The target was a probable molybdenum cofactor guanylyltransferase from Bacillaceae.

Target sequence: MGMKLAGIVLAGGQSRRFGSDKALEPFEESTFLDFALKNLKAVTETVAVIGRTDHYNENVQFFGDSAKYKGMGPLAGLYTAMNEVQAEWYLVLACDMPLIDKEILTVLLSGINEKQAAVIPVIHGKCHPLCALYHCSALSEIERLLDQKQLKMMTLLDQLNPVYLDESNFKNPGRFANINRREDLRILGDGHQQSIN

Starting minibinder sequence: SEEKRLFYLAAMEFTAFQMKGAIVSIVKASKYLEKIKAEGKGSEEEIKKLEDFIEKKKKLLGEYFELYVETAKKALEELKKELQ

All structures and effects reported here were computed by a predictive model, not measured, and real binding may differ.

With L6→A in place, predicted binding in round 1 was about the same as for the parent sequence. In the binder's first helix, L6 had rested against target N172 and formed a backbone hydrogen bond with it. Alanine only grazed that loop residue, which suggested that the contact contributed little. The mutation was not kept.

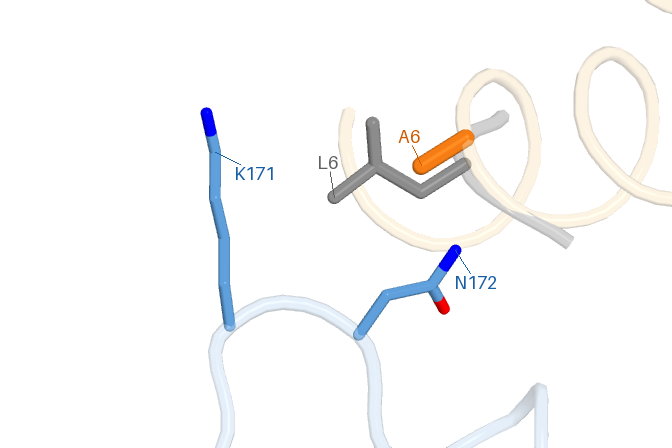
L6→A beside target K171 and N172, with the old side chain in gray, the new one in orange and target residues in blue. Each close-up shows one of several predicted models, with close polar atoms joined by dashes; the text follows the consensus of the predictions, so the two can differ.

Round 2 assessed A11→G, and the predicted effect was inconsequential. The first-helix alanine had made only glancing contact with target L99 and L185, and glycine made no lasting contact. The pose shifted and binder F7 left target L99, but the methyl group itself appeared to have supplied little binding. The parent sequence was retained.

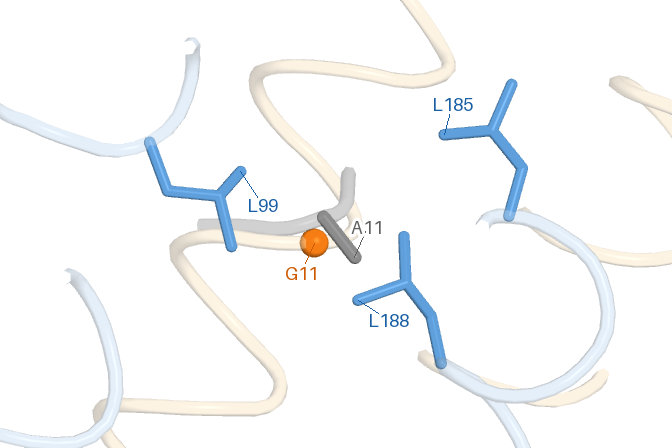
A11→G with target L99, L185 and L188.

Round 3 concerned F14→V/K57→Y, which hurt predicted binding. F14, in the first helix, had occupied a hydrophobic patch formed by target F32, F35, P98, L99 and L185, while K57, in the second, had formed a salt bridge with target E28. The variant could not be placed reliably on the target and was dropped. Lost nonpolar bulk, lost charge pairing or both could have been responsible.

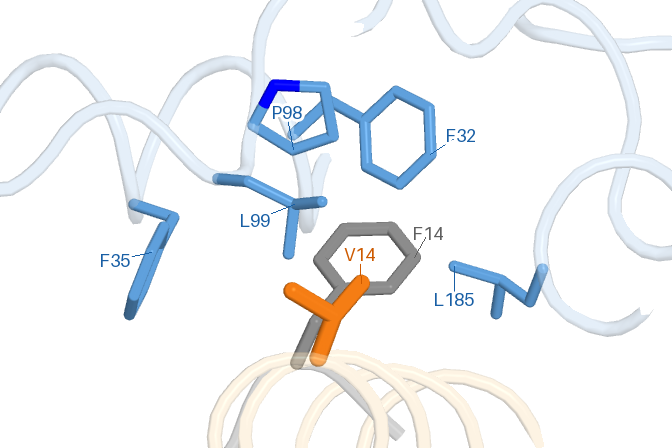
F14→V with target F32, F35, P98, L99 and L185.

Benchmarked against the parent sequence in round 4, the K28→R variant ranked about equally for predicted binding. Arginine preserved the salt bridge from the first helix to target E29 and added packing against target F27. Either positive side chain apparently suited this acidic loop, and the extra contact brought no evident benefit, so lysine stayed.

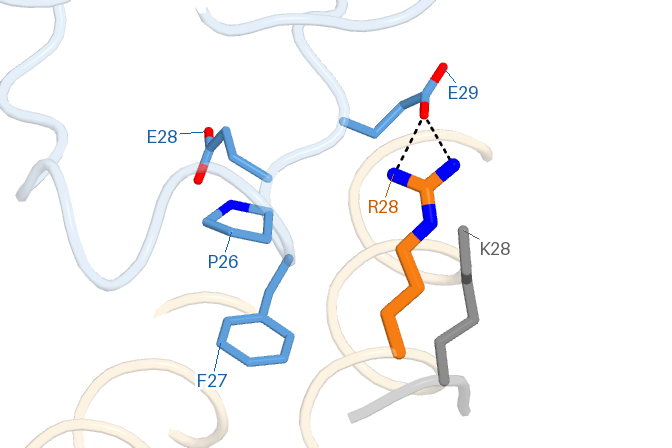
K28→R with target P26, F27, E28 and E29.

Once E70→R was made in round 5, the binder was expected to grip the target about as tightly as the parent sequence did. The second-helix glutamate had formed a salt bridge with target R186, whereas arginine lay against target G189, and binder Y8 lost its hold on that glycine. Tolerance of a charge reversal implied that this bridge was dispensable or that the rearranged contacts offset its loss. E70 was retained.

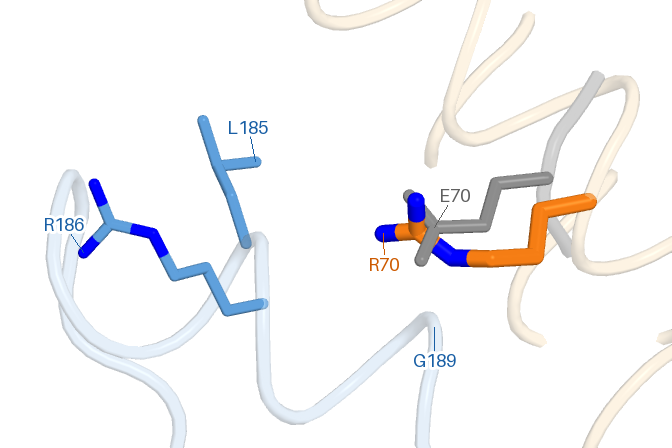
E70→R with target L185, R186 and G189.

In round 6, the binder bearing F17→N/Y64→Q was predicted to underperform the parent sequence. F17, in the first helix, had covered target S30, D34, F35 and K38, and Y64, in the second, had leaned on target R182. Replacing both rings with smaller amides probably removed useful packing surface, but the modelled complex was too uncertain to show new contacts. Neither mutation was carried forward.

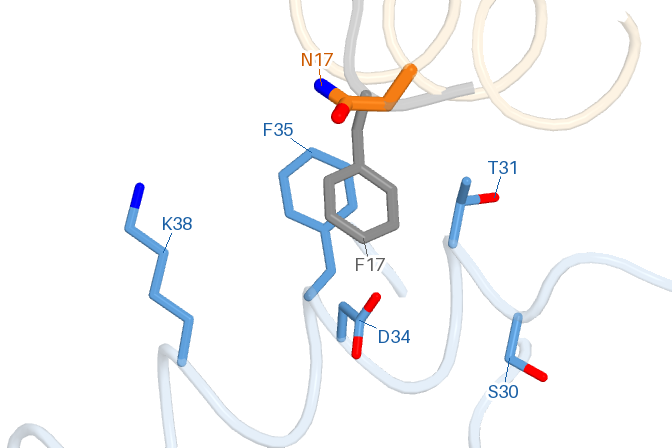
F17→N with target S30, T31, D34, F35 and K38.

With A10→E/K20→I in place, predicted binding in round 7 was weaker than for the parent sequence. Both positions lay in the first helix, where A10 had sat against target R175 and K20 had just reached target S30. A glutamate might in principle pair with that arginine, but no dependable binding arrangement emerged. The contacts left the decline unexplained, and the pair was discarded.

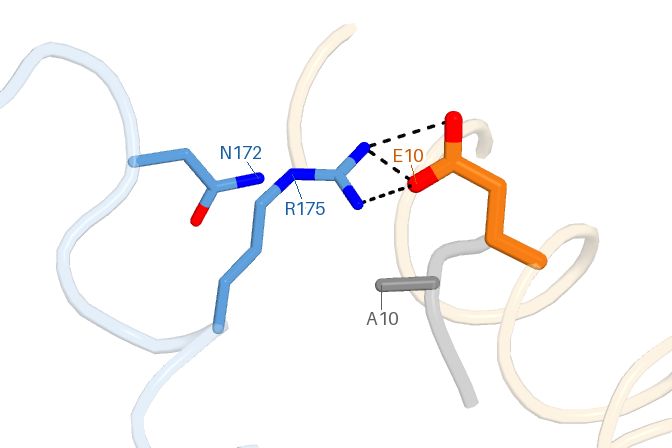
A10→E with target N172 and R175.

Round 8 assessed Y64→E, and the computed effect was negligible. Glutamate scarcely reached target R182, against which the tyrosine had packed, and binder L60 and E63 also lost their contacts with that arginine. The ring at position 64 thus seemed nonessential, which pointed tentatively to F17→N as the costlier mutation in round 6. The parent sequence was unchanged.

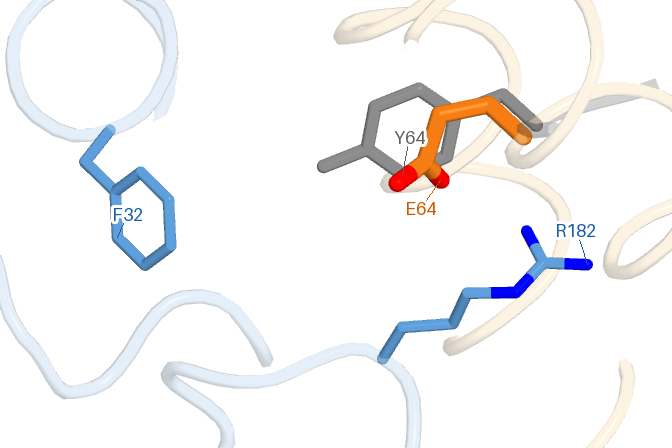
Y64→E with target F32 and R182.

Round 9 turned to A10→L/L67→Y, which impaired predicted binding. A10 had adjoined target R175, and L67, in the second helix, had fitted against target R182, L185 and R186. Both replacements added bulk where the surfaces already met, so crowding was a plausible cause. Without a reliable model of the complex, neither site could be singled out, and both mutations were set aside.

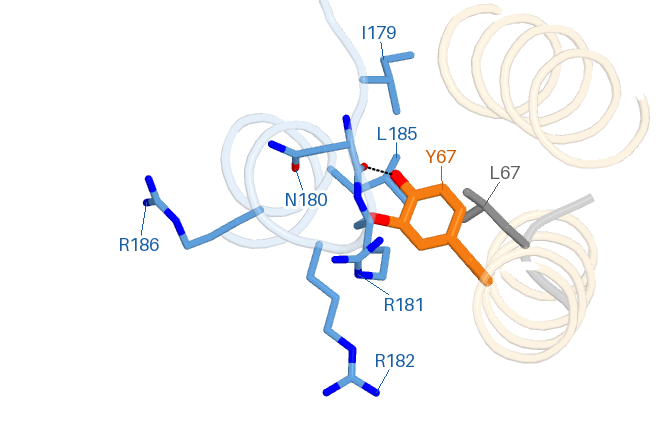
L67→Y with target I179, N180, R181, R182, L185 and R186.

Compared with the parent sequence in round 10, the V24→K/T71→F variant ranked higher for predicted binding. In the first helix, K24 packed against target E29 as valine had, placing a positive charge near the acid without a modelled salt bridge. In the second, T71 had made no consistent contact, whereas F71 reached target L185. The added hydrophobic packing offered a likely explanation, although this round did not separate the mutations. Both entered the parent sequence.

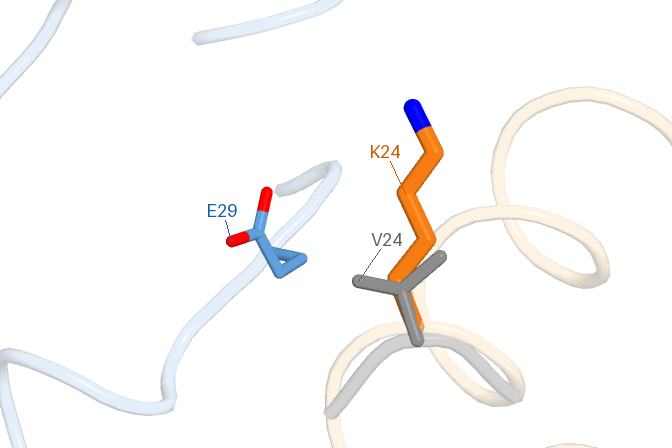
V24→K with target E29.

Once Q18→L was made in round 11, the binder was expected to grip the target far more tightly than the parent sequence did. In that parent, the first-helix glutamine had hydrogen-bonded to the backbone of target S30. Leucine gave up this bond and packed against target T31 and F32, at the edge of the patch occupied by binder F14. A nonpolar side chain probably suited the site better than an amide, which is costly to remove from water. Elsewhere, binder E13 gained a salt bridge with target K38. The mutation was carried forward.

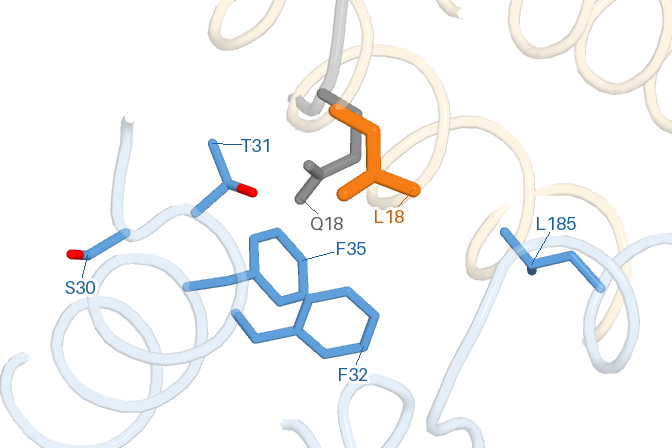
Q18→L with target S30, T31, F32, F35 and L185.

In round 12, the binder bearing K28→E was predicted to underperform the parent sequence by a wide margin. Lysine had hydrogen-bonded to the backbone of target P26, lain against F27 and formed a salt bridge with E29. Glutamate sustained none of these interactions and was presumably repelled by the acidic loop. Together with the tolerance of arginine in round 4, this argued for a positive charge at binder position 28. Lysine was kept.

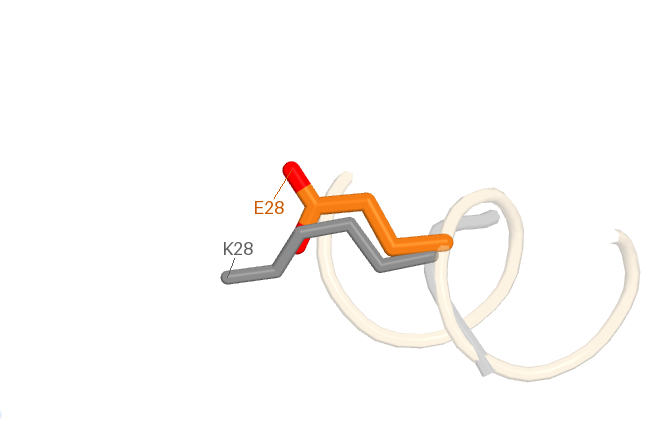
K28→E, with the old binder laid onto the new pose and no target residue near enough to be drawn.

With A11→L in place, predicted binding in round 13 was stronger than for the parent sequence. Alanine had only brushed target L99, but leucine packed against both L99 and L188, and binder F14 gained contact with target I179. The longer side chain seemed to fill a hydrophobic space that alanine and glycine both left open, consistent with the neutral result of round 2. L11 joined the parent sequence.

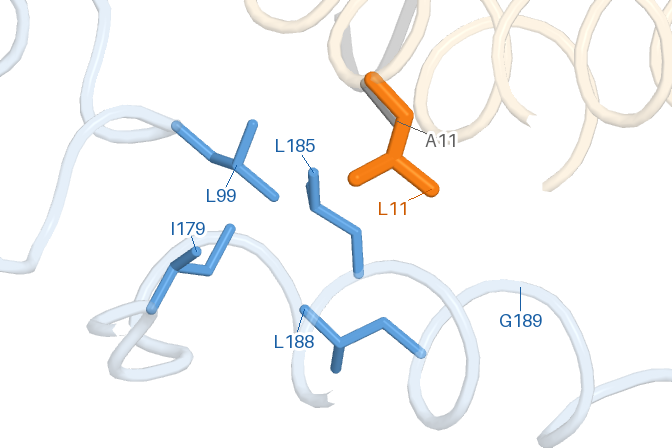
A11→L with target L99, I179, L185, L188 and G189.

Round 14 assessed G21→S, and the predicted effect was strongly detrimental. The first-helix glycine had lightly touched target E29 and T31. Serine pressed against both, while binder L18 lost its packing on target F32 and binder E13 lost its salt bridge with target K38. The helix probably passed so close to the target here that even a small side chain disturbed the neighboring contacts. Glycine was retained.

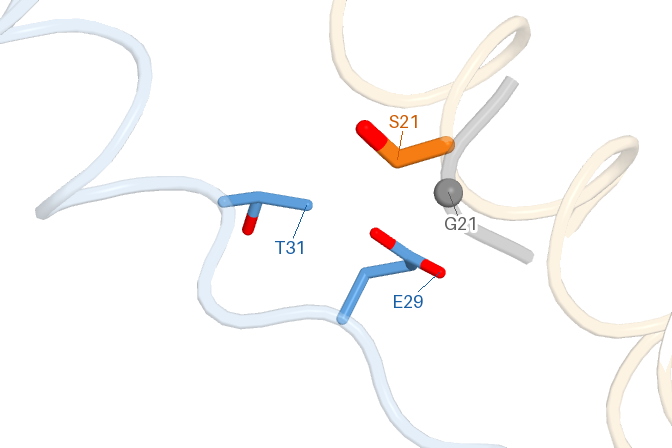
G21→S with target E29 and T31.

Round 15 examined F14→N/K28→Q, which greatly weakened predicted binding. The pair put a polar amide where F14 had met target F32, F35, P98, I179 and L185, and removed the charge that had paired with target E29. The variant had no trustworthy placement on the target. Both losses were chemically plausible causes, but their shares could not be separated, and the pair was rejected.

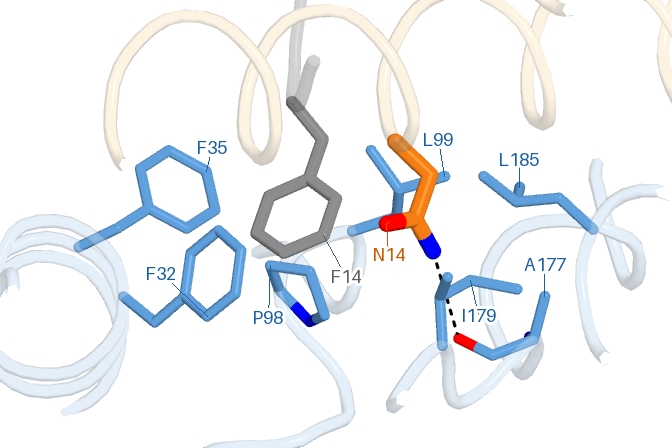
F14→N with target F32, F35, P98, L99, A177, I179 and L185.

Benchmarked against the parent sequence in round 16, the F71→T variant ranked lower for predicted binding. Phenylalanine had packed against target L185 and G189, whereas the restored threonine only skimmed G189. Because binder K24 remained, this reversion isolated a benefit of the large hydrophobic side chain introduced in round 10. Any separate contribution from V24→K remained unknown, and F71 was kept.

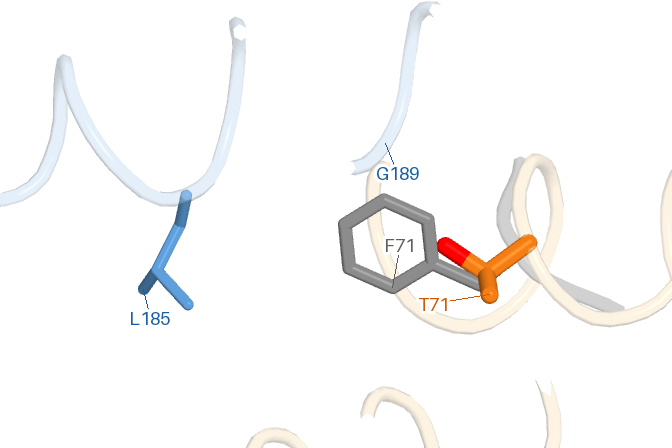
F71→T with target L185 and G189.

Once F17→Y was made in round 17, the binder was expected to hold the target more loosely than the parent sequence did. Both rings lay against target T31, D34 and F35, although the variant lost a backbone hydrogen bond between binder L6 and target R175. The added hydroxyl may have been poorly accommodated, but the local contacts did not explain the decline. Phenylalanine stayed.

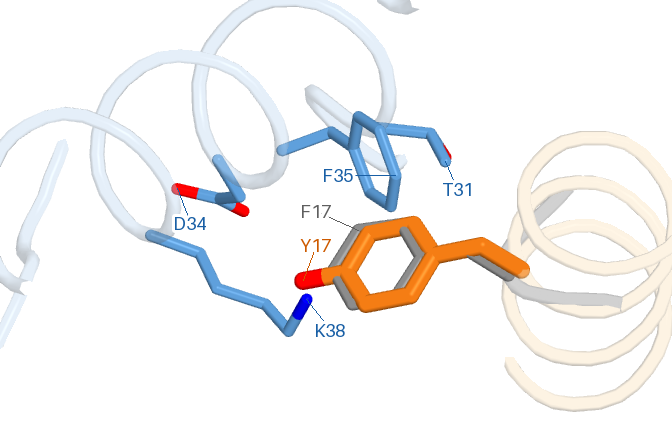
F17→Y with target T31, D34, F35 and K38.

In round 18, the binder bearing F14→V alone was predicted to fall far short of the parent sequence. Valine still touched target F32, F35 and P98 but no longer reached I179 or L185. Hydrophobic character by itself therefore seemed insufficient, and the site apparently required a side chain large enough to span the patch. This agreed with the paired mutations of rounds 3 and 15, and F14 was retained.

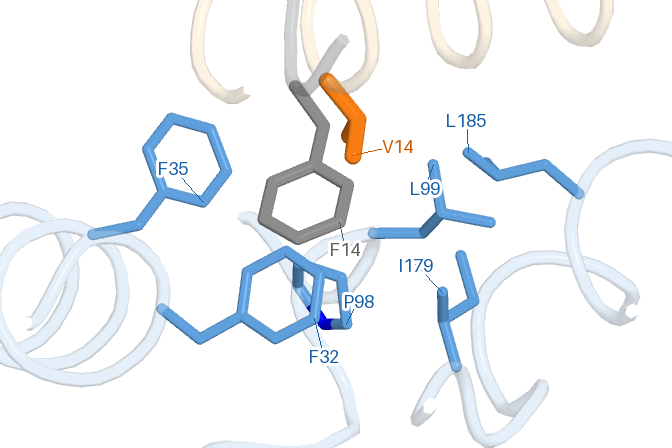
F14→V with target F32, F35, P98, L99, I179 and L185.

The best design of the series carried A11→L/Q18→L/V24→K/T71→F. It ranked far above the starting sequence for predicted binding, and its interface was modelled with confidence.

Final sequence: SEEKRLFYLALMEFTAFLMKGAIKSIVKASKYLEKIKAEGKGSEEEIKKLEDFIEKKKKLLGEYFELYVEFAKKALEELKKELQ

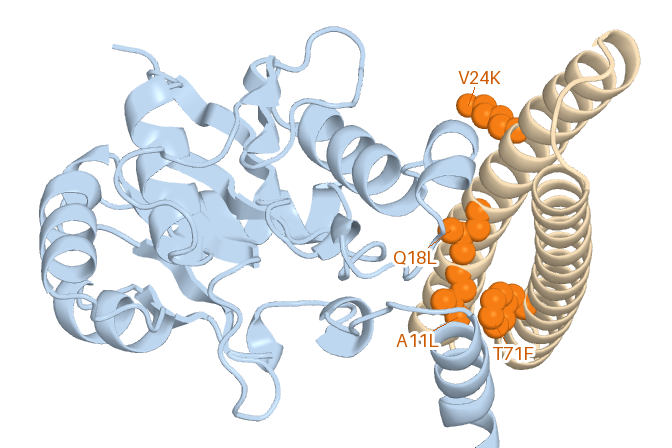
The whole final complex, with the target in pale blue, the binder in pale orange and the side chains that differ from the start as orange spheres.

Overall, the predictions favored a binder that covered the target's hydrophobic surface with large nonpolar side chains. Binder F14 spanned the patch from target F32 and F35 to I179 and L185. Around it, the preferred binder residues were leucine at 18 against target T31 and F32, leucine at 11 against target L99 and L188, phenylalanine at 17 against target T31, D34 and F35, and phenylalanine at 71 against target L185 and G189. Near the acidic loop containing target E29, the predictions favored lysine or arginine at binder position 28 and glycine at 21. Binder positions 6, 64 and 70 tolerated the single mutations tried, while other contacts, such as those of binder Y32 and F53 with target F27, went untested.

The changes to avoid, according to the predictions, were a smaller side chain at binder position 14, a negative charge at 28, even the modest bulk of serine at 21, a ring hydroxyl at 17, and a return to small or polar residues at 11, 18 and 71.